# Fitting a minibinder to a Prunus TF-B3 domain-containing protein

How does a small protein grip a surface where greasy side chains, aromatic rings, polar groups and exposed backbone lie side by side? Covering the greasy parts releases water, but any polar group buried along with them needs a new partner. That is the problem posed by this site on a TF-B3 domain-containing protein from Prunus.

Target sequence: MAQEDDQSKWKVKKELTTLDVVNHFVYLDMKDVEEHILRHWNKDKIIRVRTDSTKIMVKDVDTNTTHAIHFRIYDYKPEANATLEGEWGWDFVTRRGLGAGDQIGIYYEKTGESEFCFSVLKKVAPSSASSIRPLSQTN

Starting minibinder, 67 residues: MRIEIPYTSPKLGLYIFRIEGNRVTNEVRLDDGIYEGRLPVPDDATLEQLLAAVDEIIRRIEAVDAQ

Computed backbone of the complex, before any changes:
């Protein structure tokens, strides 16, 4: 459907939690990562991201800026976790003012110096969701 | 040298920060598992810079706990 083509390119989506906002890392759905990211990489690259924190270049299409962050798959936990980490917390969470409930999208597109595209797909009304003037006094 | 810094958040759970070489990791222990990620530090970070990265996350946690 034509209207969903814009949303359909964001193959890897994540609704952020409070932990995602506090931490310098976020986990992505492993099925989405396998289907829409790992299939683009050769075996050496996949081994690298499963072994060590690996720099990736991500273009924020909303701000038209490119950022270096880190990506790693932690597969020695109960299940594998594909993780954006390193400068992710500064260059995306803090820079974009991301909060719990916001939805982000990432898709693979190798262009120039970037390997991925990022966008904030849904912004929860920030003044009602993350601004607590004075929500705590009613509870 | 390896340094472990535990920190317990009533709202967010048990954190263990680990400094190993010039890397810092942030481990969070939840009911359903253990989750971790690498903190942003320079490749040539001093110990002071590594500790500052931990302190920054702790300050974020404290802000959540205070709400």
């Amino acid at each position: 459907m034509a209207q969903e083509d814009d949303q359909s390119k964001w193959k890897v989506k994540k609704e952020l939690t409070t932990l995602d906002v506090v931490n310098h890392f976020v986990y992505l759905d492993m099925k989405d990562v396998e289907e829409h990211i790992l299939r683009h990489w050769n075996k050496d690259k996949i081994i690298r991201v499963r072994t060590d924190s690996t720099k990736i270049m991500v273009k924020d299409v909303d701000t038209n800026t490119t950022h270096a962050i880190h990506f790693r798959i932690y597969d020695y936990k109960p299940e594998a976790n594909a993780t954006l980490e390193g400068e992710w917390g500064w260059d995306f969470v803090t820079r974009r003012g991301l909060g719990a409930g916001d939805q982000i999208g990432i898709y693979y597109e190798k262009t120039g110096e970037s390997e991925f595209c990022f966008s904030v797909l849904k912004k929860v009304a920030p003044s009602s969701a993350s601004s607590i003037r004075p929500l705590s006094q009613t509870n | 040298m390896r340094i472990e810094i535990p920190y317990t958040s009533p709202k967010l759970g048990l954190y263990i920060f680990r400094i190993e070489g010039n890397r810092v990791t942030n481990e969070v222990r939840l009911d359903d598992g253990i989750y971790e990620g690498r903190l942003p530090v320079p490749d040539d970070a001093t110990l002071e810079q590594l500790l500052a990265a931990v302190d920054e996350i702790i300050r974020r946690i404290e802000a959540v706990d205070a709400q």

The binder begins with its fourth strand against the target's strands, while its other strands, loops and helix reach the target's T18 to F25 stretch. All structures and binding effects here are computed predictions, not measurements. Each variant is made from, and compared with, the best design so far, called the reference.

## 1. V28T

Does V28T help, hurt or make no difference?

It helps predicted binding, and the variant becomes the reference. On the binder's third strand, valine only grazes target N23. Threonine is about the same size but replaces a methyl with a hydroxyl, which hydrogen-bonds to N23. Giving that amide a polar partner probably explains the gain.

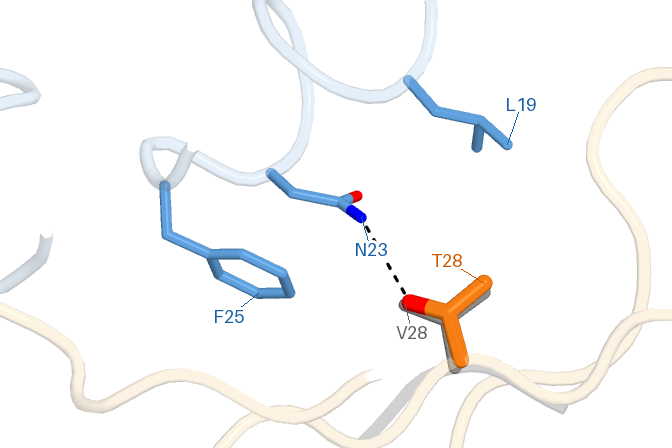
V28T beside target L19, N23 and F25, with the old side chain gray, the new one orange and target residues blue. Each close-up shows one of several predicted models, with close polar atoms joined by dashes; only those that persist from model to model count as bonds in the text.

## 2. R38N

Does the R38N variant retain less affinity than the reference?

Yes, it is predicted to retain less. Arginine reaches from the binder's fourth strand to hydrogen-bond with target S53. Asparagine keeps the backbone bonds to target E85 and G86 and finds hydrogen bonds to Y74 and E85, but loses S53. These nearer partners apparently cannot make up for arginine's reach.

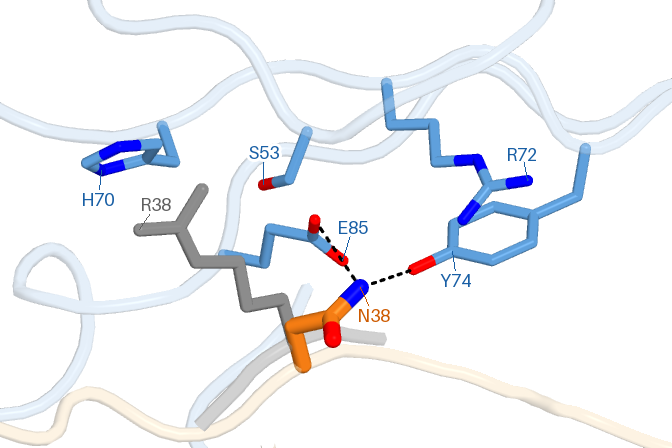
R38N with target S53, H70, R72, Y74 and E85.

## 3. E36P

Is the E36P variant worth synthesizing for tighter binding?

Likely so: predicted binding improves, and E36P joins V28T in the reference. Glutamate on the fourth strand lies against target Y74, whereas proline contacts Y74, Y76 and N81. Binder I34 and Y35 also gain backbone hydrogen bonds to target N81 and Y27, respectively, although position 36 loses one to target T83. Proline's ring plausibly suits the tyrosines while steadying the strand.

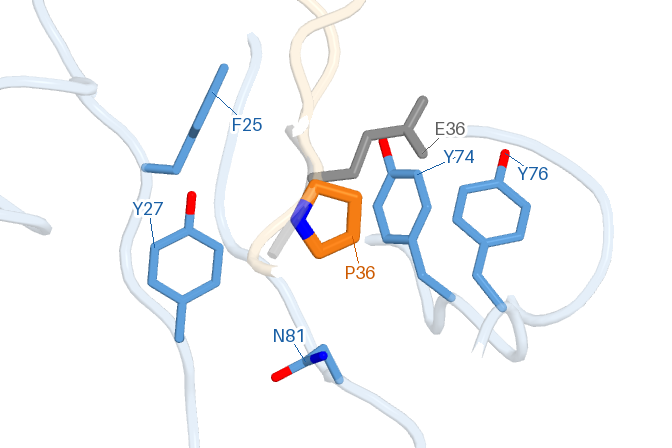
E36P with target F25, Y27, Y74, Y76 and N81.

## 4. E56D

Suppose E56D is introduced: what happens to binding?

It is predicted to weaken, so the reference stands. On the binder's helix, glutamate has no lasting target contact, and the shorter aspartate only brushes target H24. Elsewhere, binder I34 and P36 lose target N81 while other contacts form. Nothing at position 56 itself clearly explains the decline.

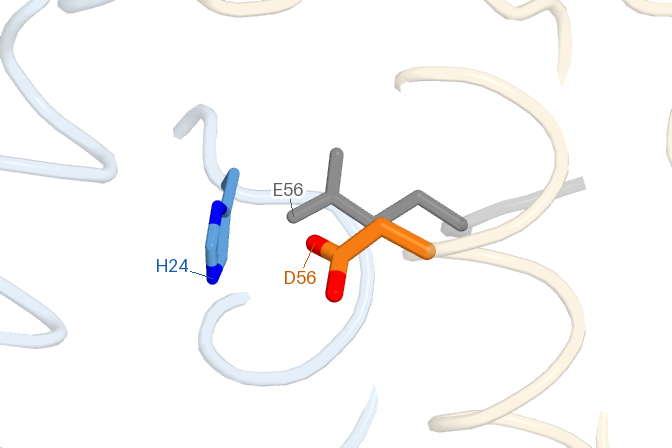
E56D with target H24.

## 5. L12F and R60Q

Does the variant carrying L12F and R60Q gain or lose affinity?

It loses a great deal of predicted affinity. In the reference, binder loop residue L12 rests on target V22, while R60 on the binder's helix hydrogen-bonds to the V22 backbone and lies against target H24. The variant cannot be placed reliably, so its contacts are unknown. A bulkier ring at 12, a shorter neutral side chain at 60, or both could be responsible.

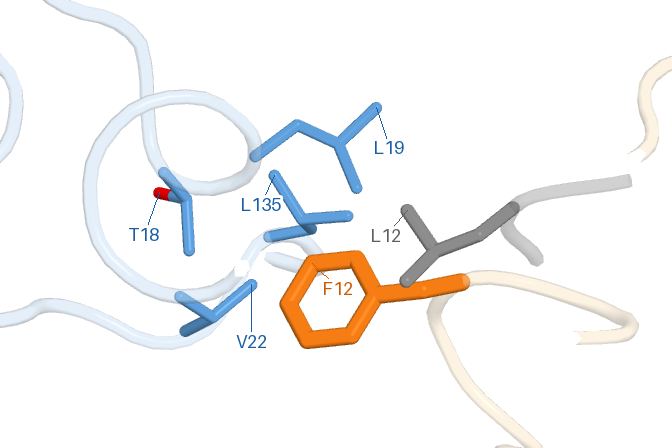
L12F with target T18, L19, V22 and L135.

## 6. I34H

Does I34H hurt binding?

Yes, modelled binding is weaker. Isoleucine on the fourth strand makes a backbone hydrogen bond to target N81, whereas histidine loses it and only skims target Y76. Binder Y35, P36 and L39 each give up a contact too. The inference is that a β-branched side chain, which favors strand geometry, helps hold this segment in place.

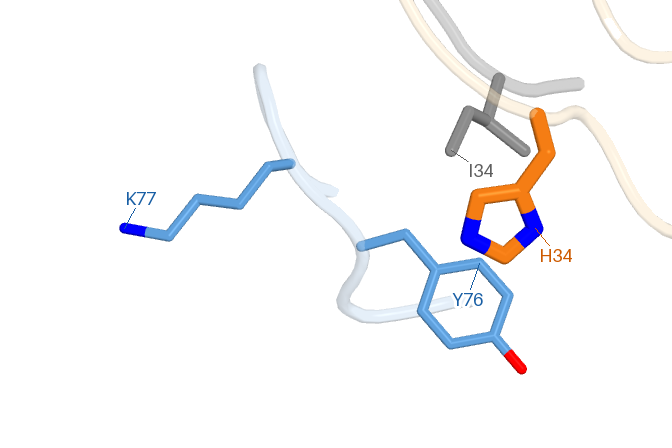
I34H with target Y76 and K77.

## 7. L39D

How does L39D rate: helpful, harmful or neutral?

It is predicted to be harmful. Leucine, in the loop after the fourth strand, sits against target F25. Aspartate makes only glancing contact with target N23, F25 and G86, and the binder's helix loses contacts with target V22 and N23. A short, charged group is probably a poor cover for the phenyl ring.

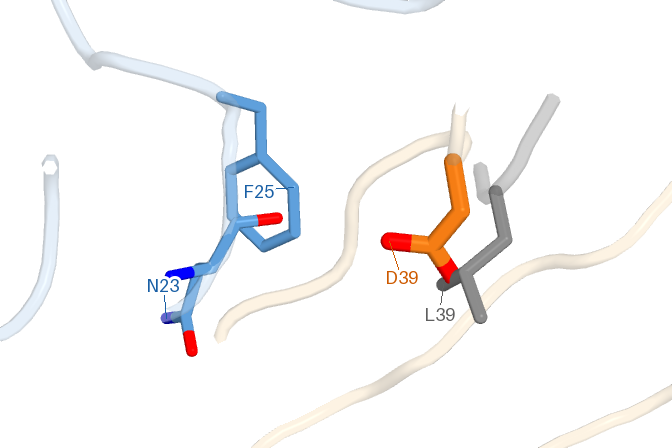
L39D with target N23 and F25.

## 8. T28I

Does the T28I variant hold less affinity than the reference?

Yes, far less, by prediction. Isoleucine keeps threonine's contact with target L19 and adds F25, but cannot supply the hydrogen bond to N23. Binder Y15 also stops resting against that asparagine. Extra nonpolar bulk seems ill suited beside this amide, even though it brings new contacts.

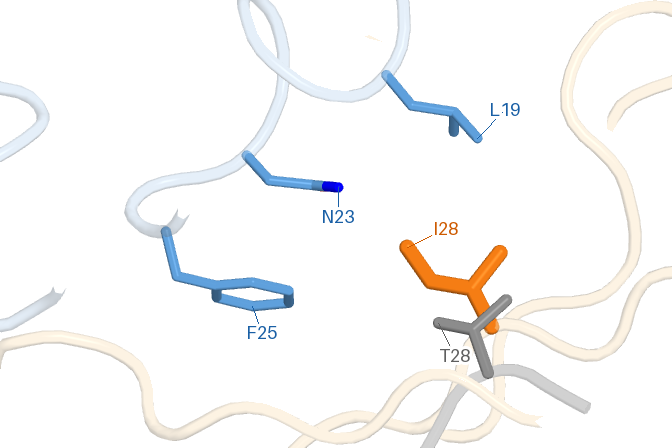
T28I with target L19, N23 and F25.

## 9. R60V

If tighter binding is the goal, is R60V worth making?

No, it is expected to bind worse. Valine touches target V22 and I132 but gives up arginine's hydrogen bond to the V22 backbone and its contact with target H24. The binder shifts, losing backbone bonds from its Y35 to target Y27 and from its R38 to target E85. The long arginine may therefore help set the binder's orientation.

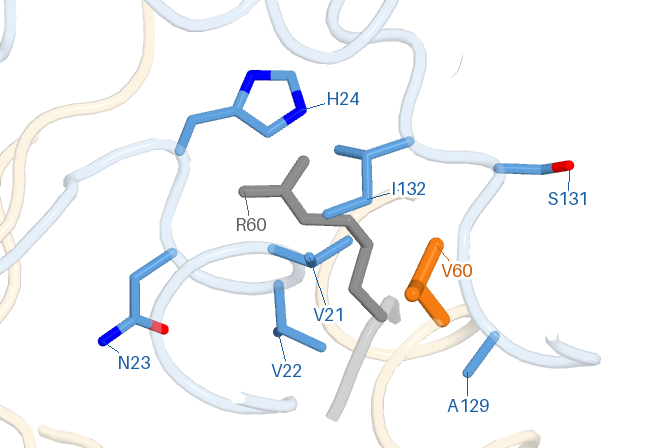
R60V with target V21, V22, N23, H24, A129, S131 and I132.

## 10. R23K

What happens to binding if R23K is introduced?

Little change is predicted, and the reference keeps arginine. In the reference, this third-strand residue only just reaches target D52, and lysine has no persistent target contact. Both are positively charged, and so marginal an interaction probably leaves little to lose.

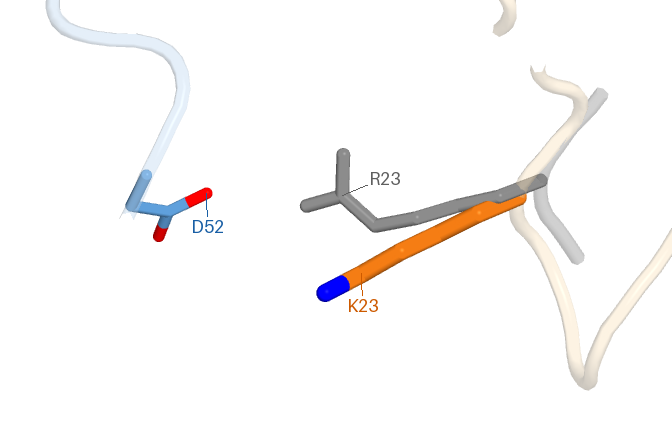
R23K with target D52.

## 11. I34V

Is affinity gained or lost with I34V?

Neither: computed affinity is about the same, and isoleucine stays. Valine preserves the backbone hydrogen bond to target N81 and leans on target Y76. Unlike histidine, it is β-branched and nonpolar, which supports the idea that this position serves mainly to maintain the strand's shape.

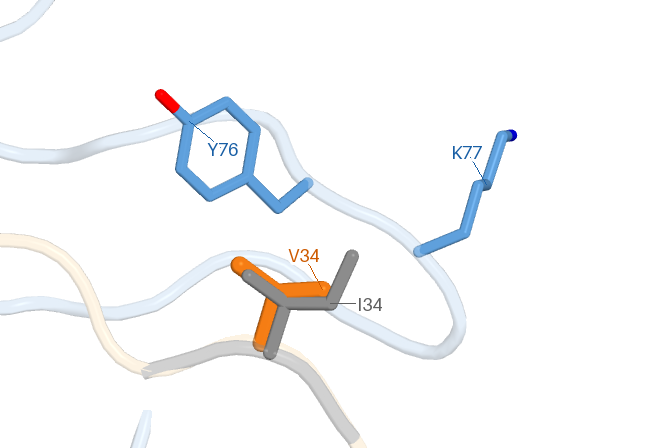
I34V with target Y76 and K77.

## 12. G33R and I34D

Do G33R and I34D together hurt binding?

Yes, predicted binding suffers badly. In the reference, binder G33 has no regular target contact and I34 makes its backbone bond to target N81. The variant yields no trustworthy bound arrangement. Replacing a flexible glycine could distort the start of the fourth strand, as could installing aspartate, a poor strand former, but their effects cannot be separated.

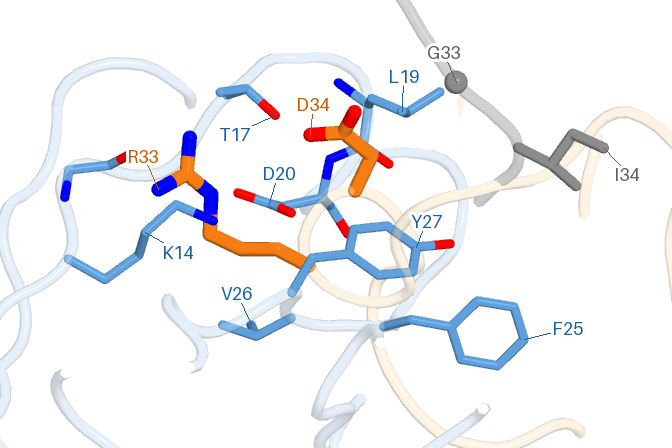
G33R and I34D laid onto the earlier design's pose, with target K14, E15, T17, L19, D20, F25, V26 and Y27.

## 13. Y35E

Is Y35E a help, a hindrance or neutral?

It is a major hindrance to predicted binding. Tyrosine on the fourth strand spans target L19 and Y27. Glutamate retains the contact and backbone bond with Y27 but loses L19, and binder I34 and P36 both let go of target N81. The broad aromatic ring likely seats this strand in a way that a flexible, charged side chain cannot.

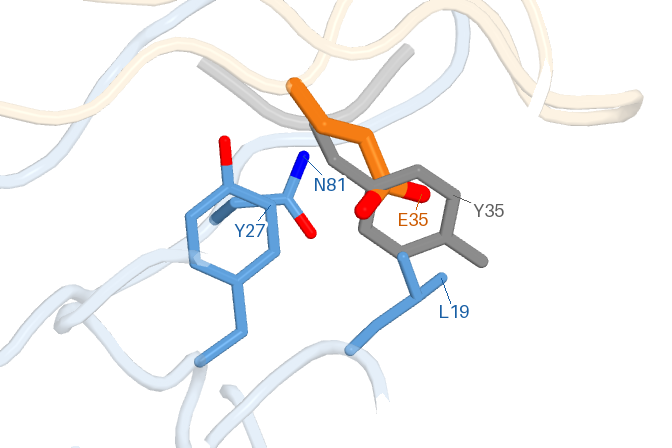
Y35E with target L19, Y27 and N81.

## 14. N26A and E56D

Does the variant with N26A and E56D retain less affinity than the reference?

No, it is predicted to hold more, and both mutations enter the reference. Asparagine on the third strand only grazes target N23 and F25, whereas alanine settles against F25. Binder D56 has no steady target partner. Elsewhere, binder P42 gains contact with target W90, while the hydrogen bonds from binder T28 to target N23 and from binder I34 to target N81 drop out.

Because E56D alone fares worse against the same reference, the gain points to N26A, whose methyl probably suits the phenyl ring better than an amide does. N26A without E56D is untested.

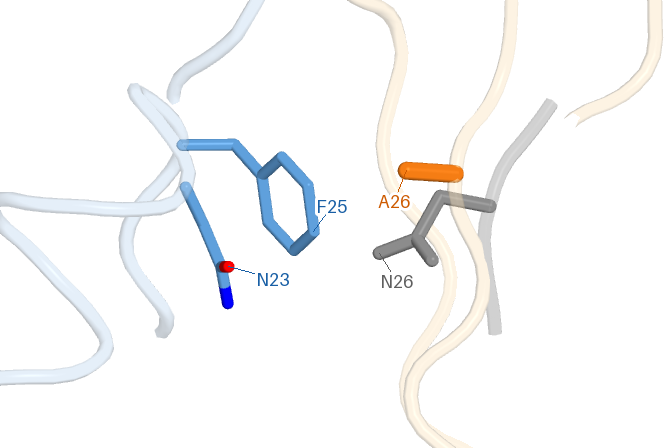
N26A with target N23 and F25.

## 15. G37F

Does G37F merit synthesis as a tighter binder?

No, it is predicted to bind far worse. Glycine on the fourth strand lies in light contact with target F25, Y74 and E85. Phenylalanine presses on target N23 and F25, and the binder moves: its R23 loses a salt bridge to target D52, its P36 leaves target Y74, and its R38 no longer lies against target H70. There appears to be no room for a ring here.

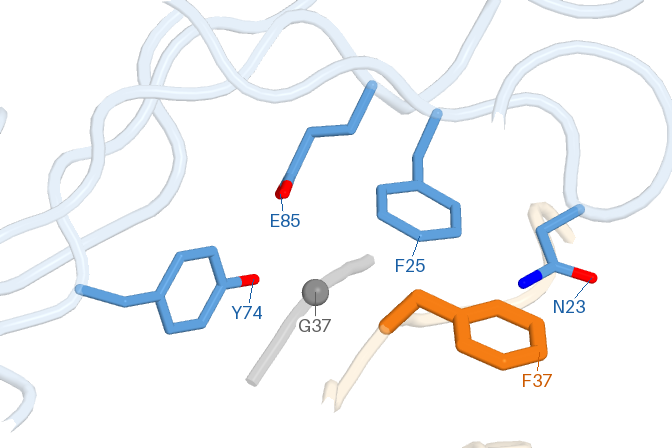
G37F with target N23, F25, Y74 and E85.

## 16. I57V

Suppose the binder carries I57V: how does binding respond?

It hardly changes in the prediction, so isoleucine remains. This helix residue rests against target N23, while valine, one carbon smaller, only brushes target V22 and N23. Close contact seems dispensable so long as the side chain stays compact and nonpolar.

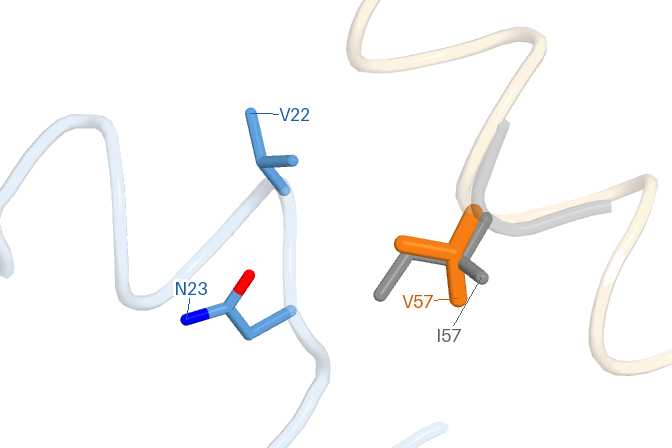
I57V with target V22 and N23.

## 17. R38A

Does the R38A variant gain affinity or lose it?

It loses predicted affinity. Alanine keeps the backbone hydrogen bonds with target E85 and G86, but forfeits arginine's hydrogen bonds and close contact with target S53 and H70. As with R38N, the backbone pairing survives, suggesting that the long side chain makes its own contribution.

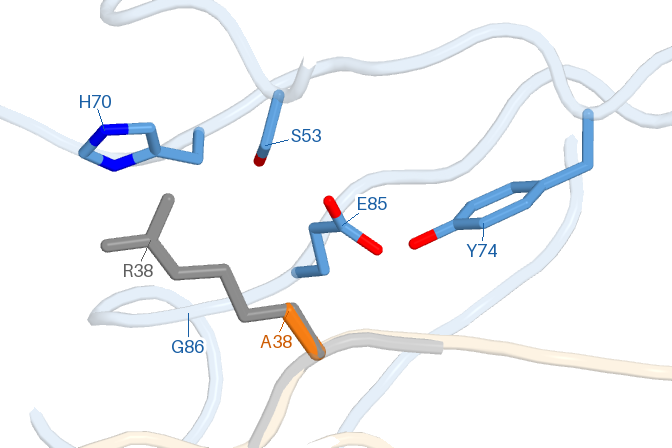
R38A with target S53, H70, Y74, E85 and G86.

## 18. D32V

Is binding hurt by D32V?

Yes, it is computed to weaken. In the loop before the fourth strand, aspartate and valine alike scarcely reach target P78, so local contacts do not explain the result. Farther away, binder P40, I57 and R60 each lose an interaction. Aspartate often suits turns better than valine does, so an altered loop shape is one possibility.

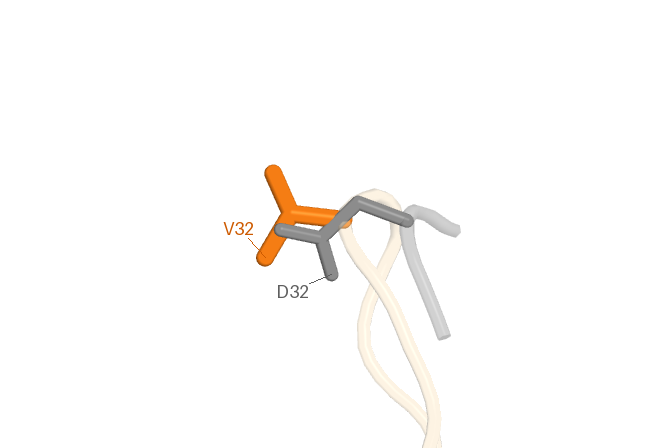
D32V, with no target residue close enough to be drawn.

## 19. I57Q

Does I57Q help, hurt or leave binding as it is?

It hurts predicted binding, and the reference is unchanged. Glutamine keeps isoleucine's contact with target N23 and adds a hydrogen bond to the backbone of target V22, so the contacts alone do not account for the loss. Since valine is tolerated, the cost may lie in stripping water from a polar amide or in disturbing the binder's own packing.

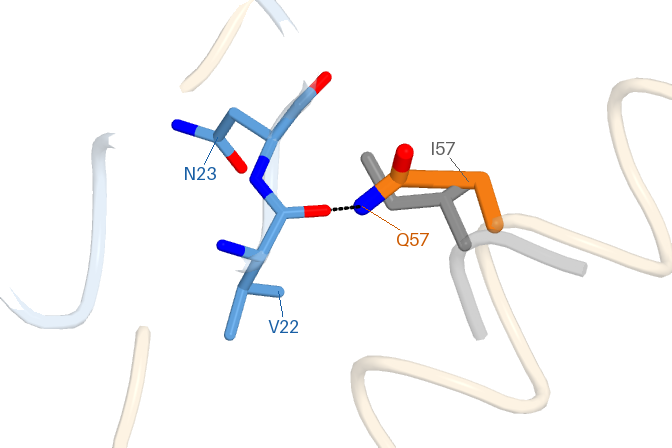
I57Q with target V22 and N23.

## The final design and what this target wants

The best design overall is variant 14, carrying N26A, V28T, E36P and E56D. It is predicted to bind far better than the start, with a confidently modelled interface.

Final sequence: MRIEIPYTSPKLGLYIFRIEGNRVTAETRLDDGIYPGRLPVPDDATLEQLLAAVDDIIRRIEAVDAQ

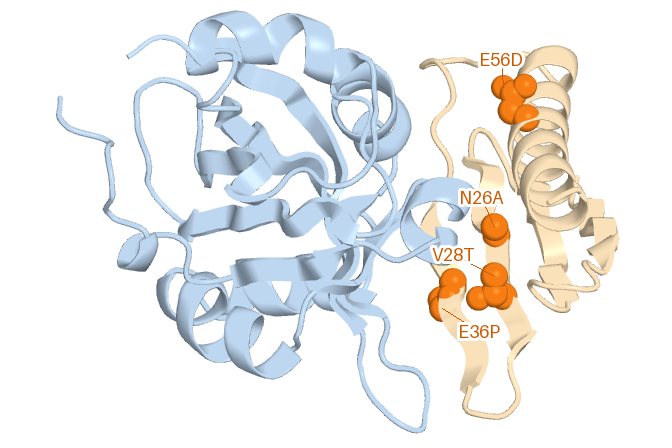
The whole final complex, with the target pale blue, the binder pale orange and side chains that differ from the start as orange spheres.

The predictions favor an interface carried by the binder's fourth strand and secured by backbone hydrogen bonds to target Y27, E85 and G86. Along that strand they favor a β-branched nonpolar residue at 34, an aromatic ring at 35 against target Y27, proline at 36 against target Y74 and Y76, glycine at 37, and arginine at 38 reaching target S53 and H70.

Around it, they favor nonpolar cover for target F25 from binder A26 and L39. Threonine is preferred at 28, although its hydrogen bond to target N23 is absent from the final model. On the binder's helix, isoleucine or valine suits 57, and arginine at 60 engages target V22 and H24. Binder position 23 accepts arginine or lysine.

The predictions argue against added bulk at binder positions 28 and 37, acidic residues at 35 and 39, shorter side chains at 38 and 60, valine at 32 and glutamine at 57. They favor keeping the whole binder well seated over adding any single contact.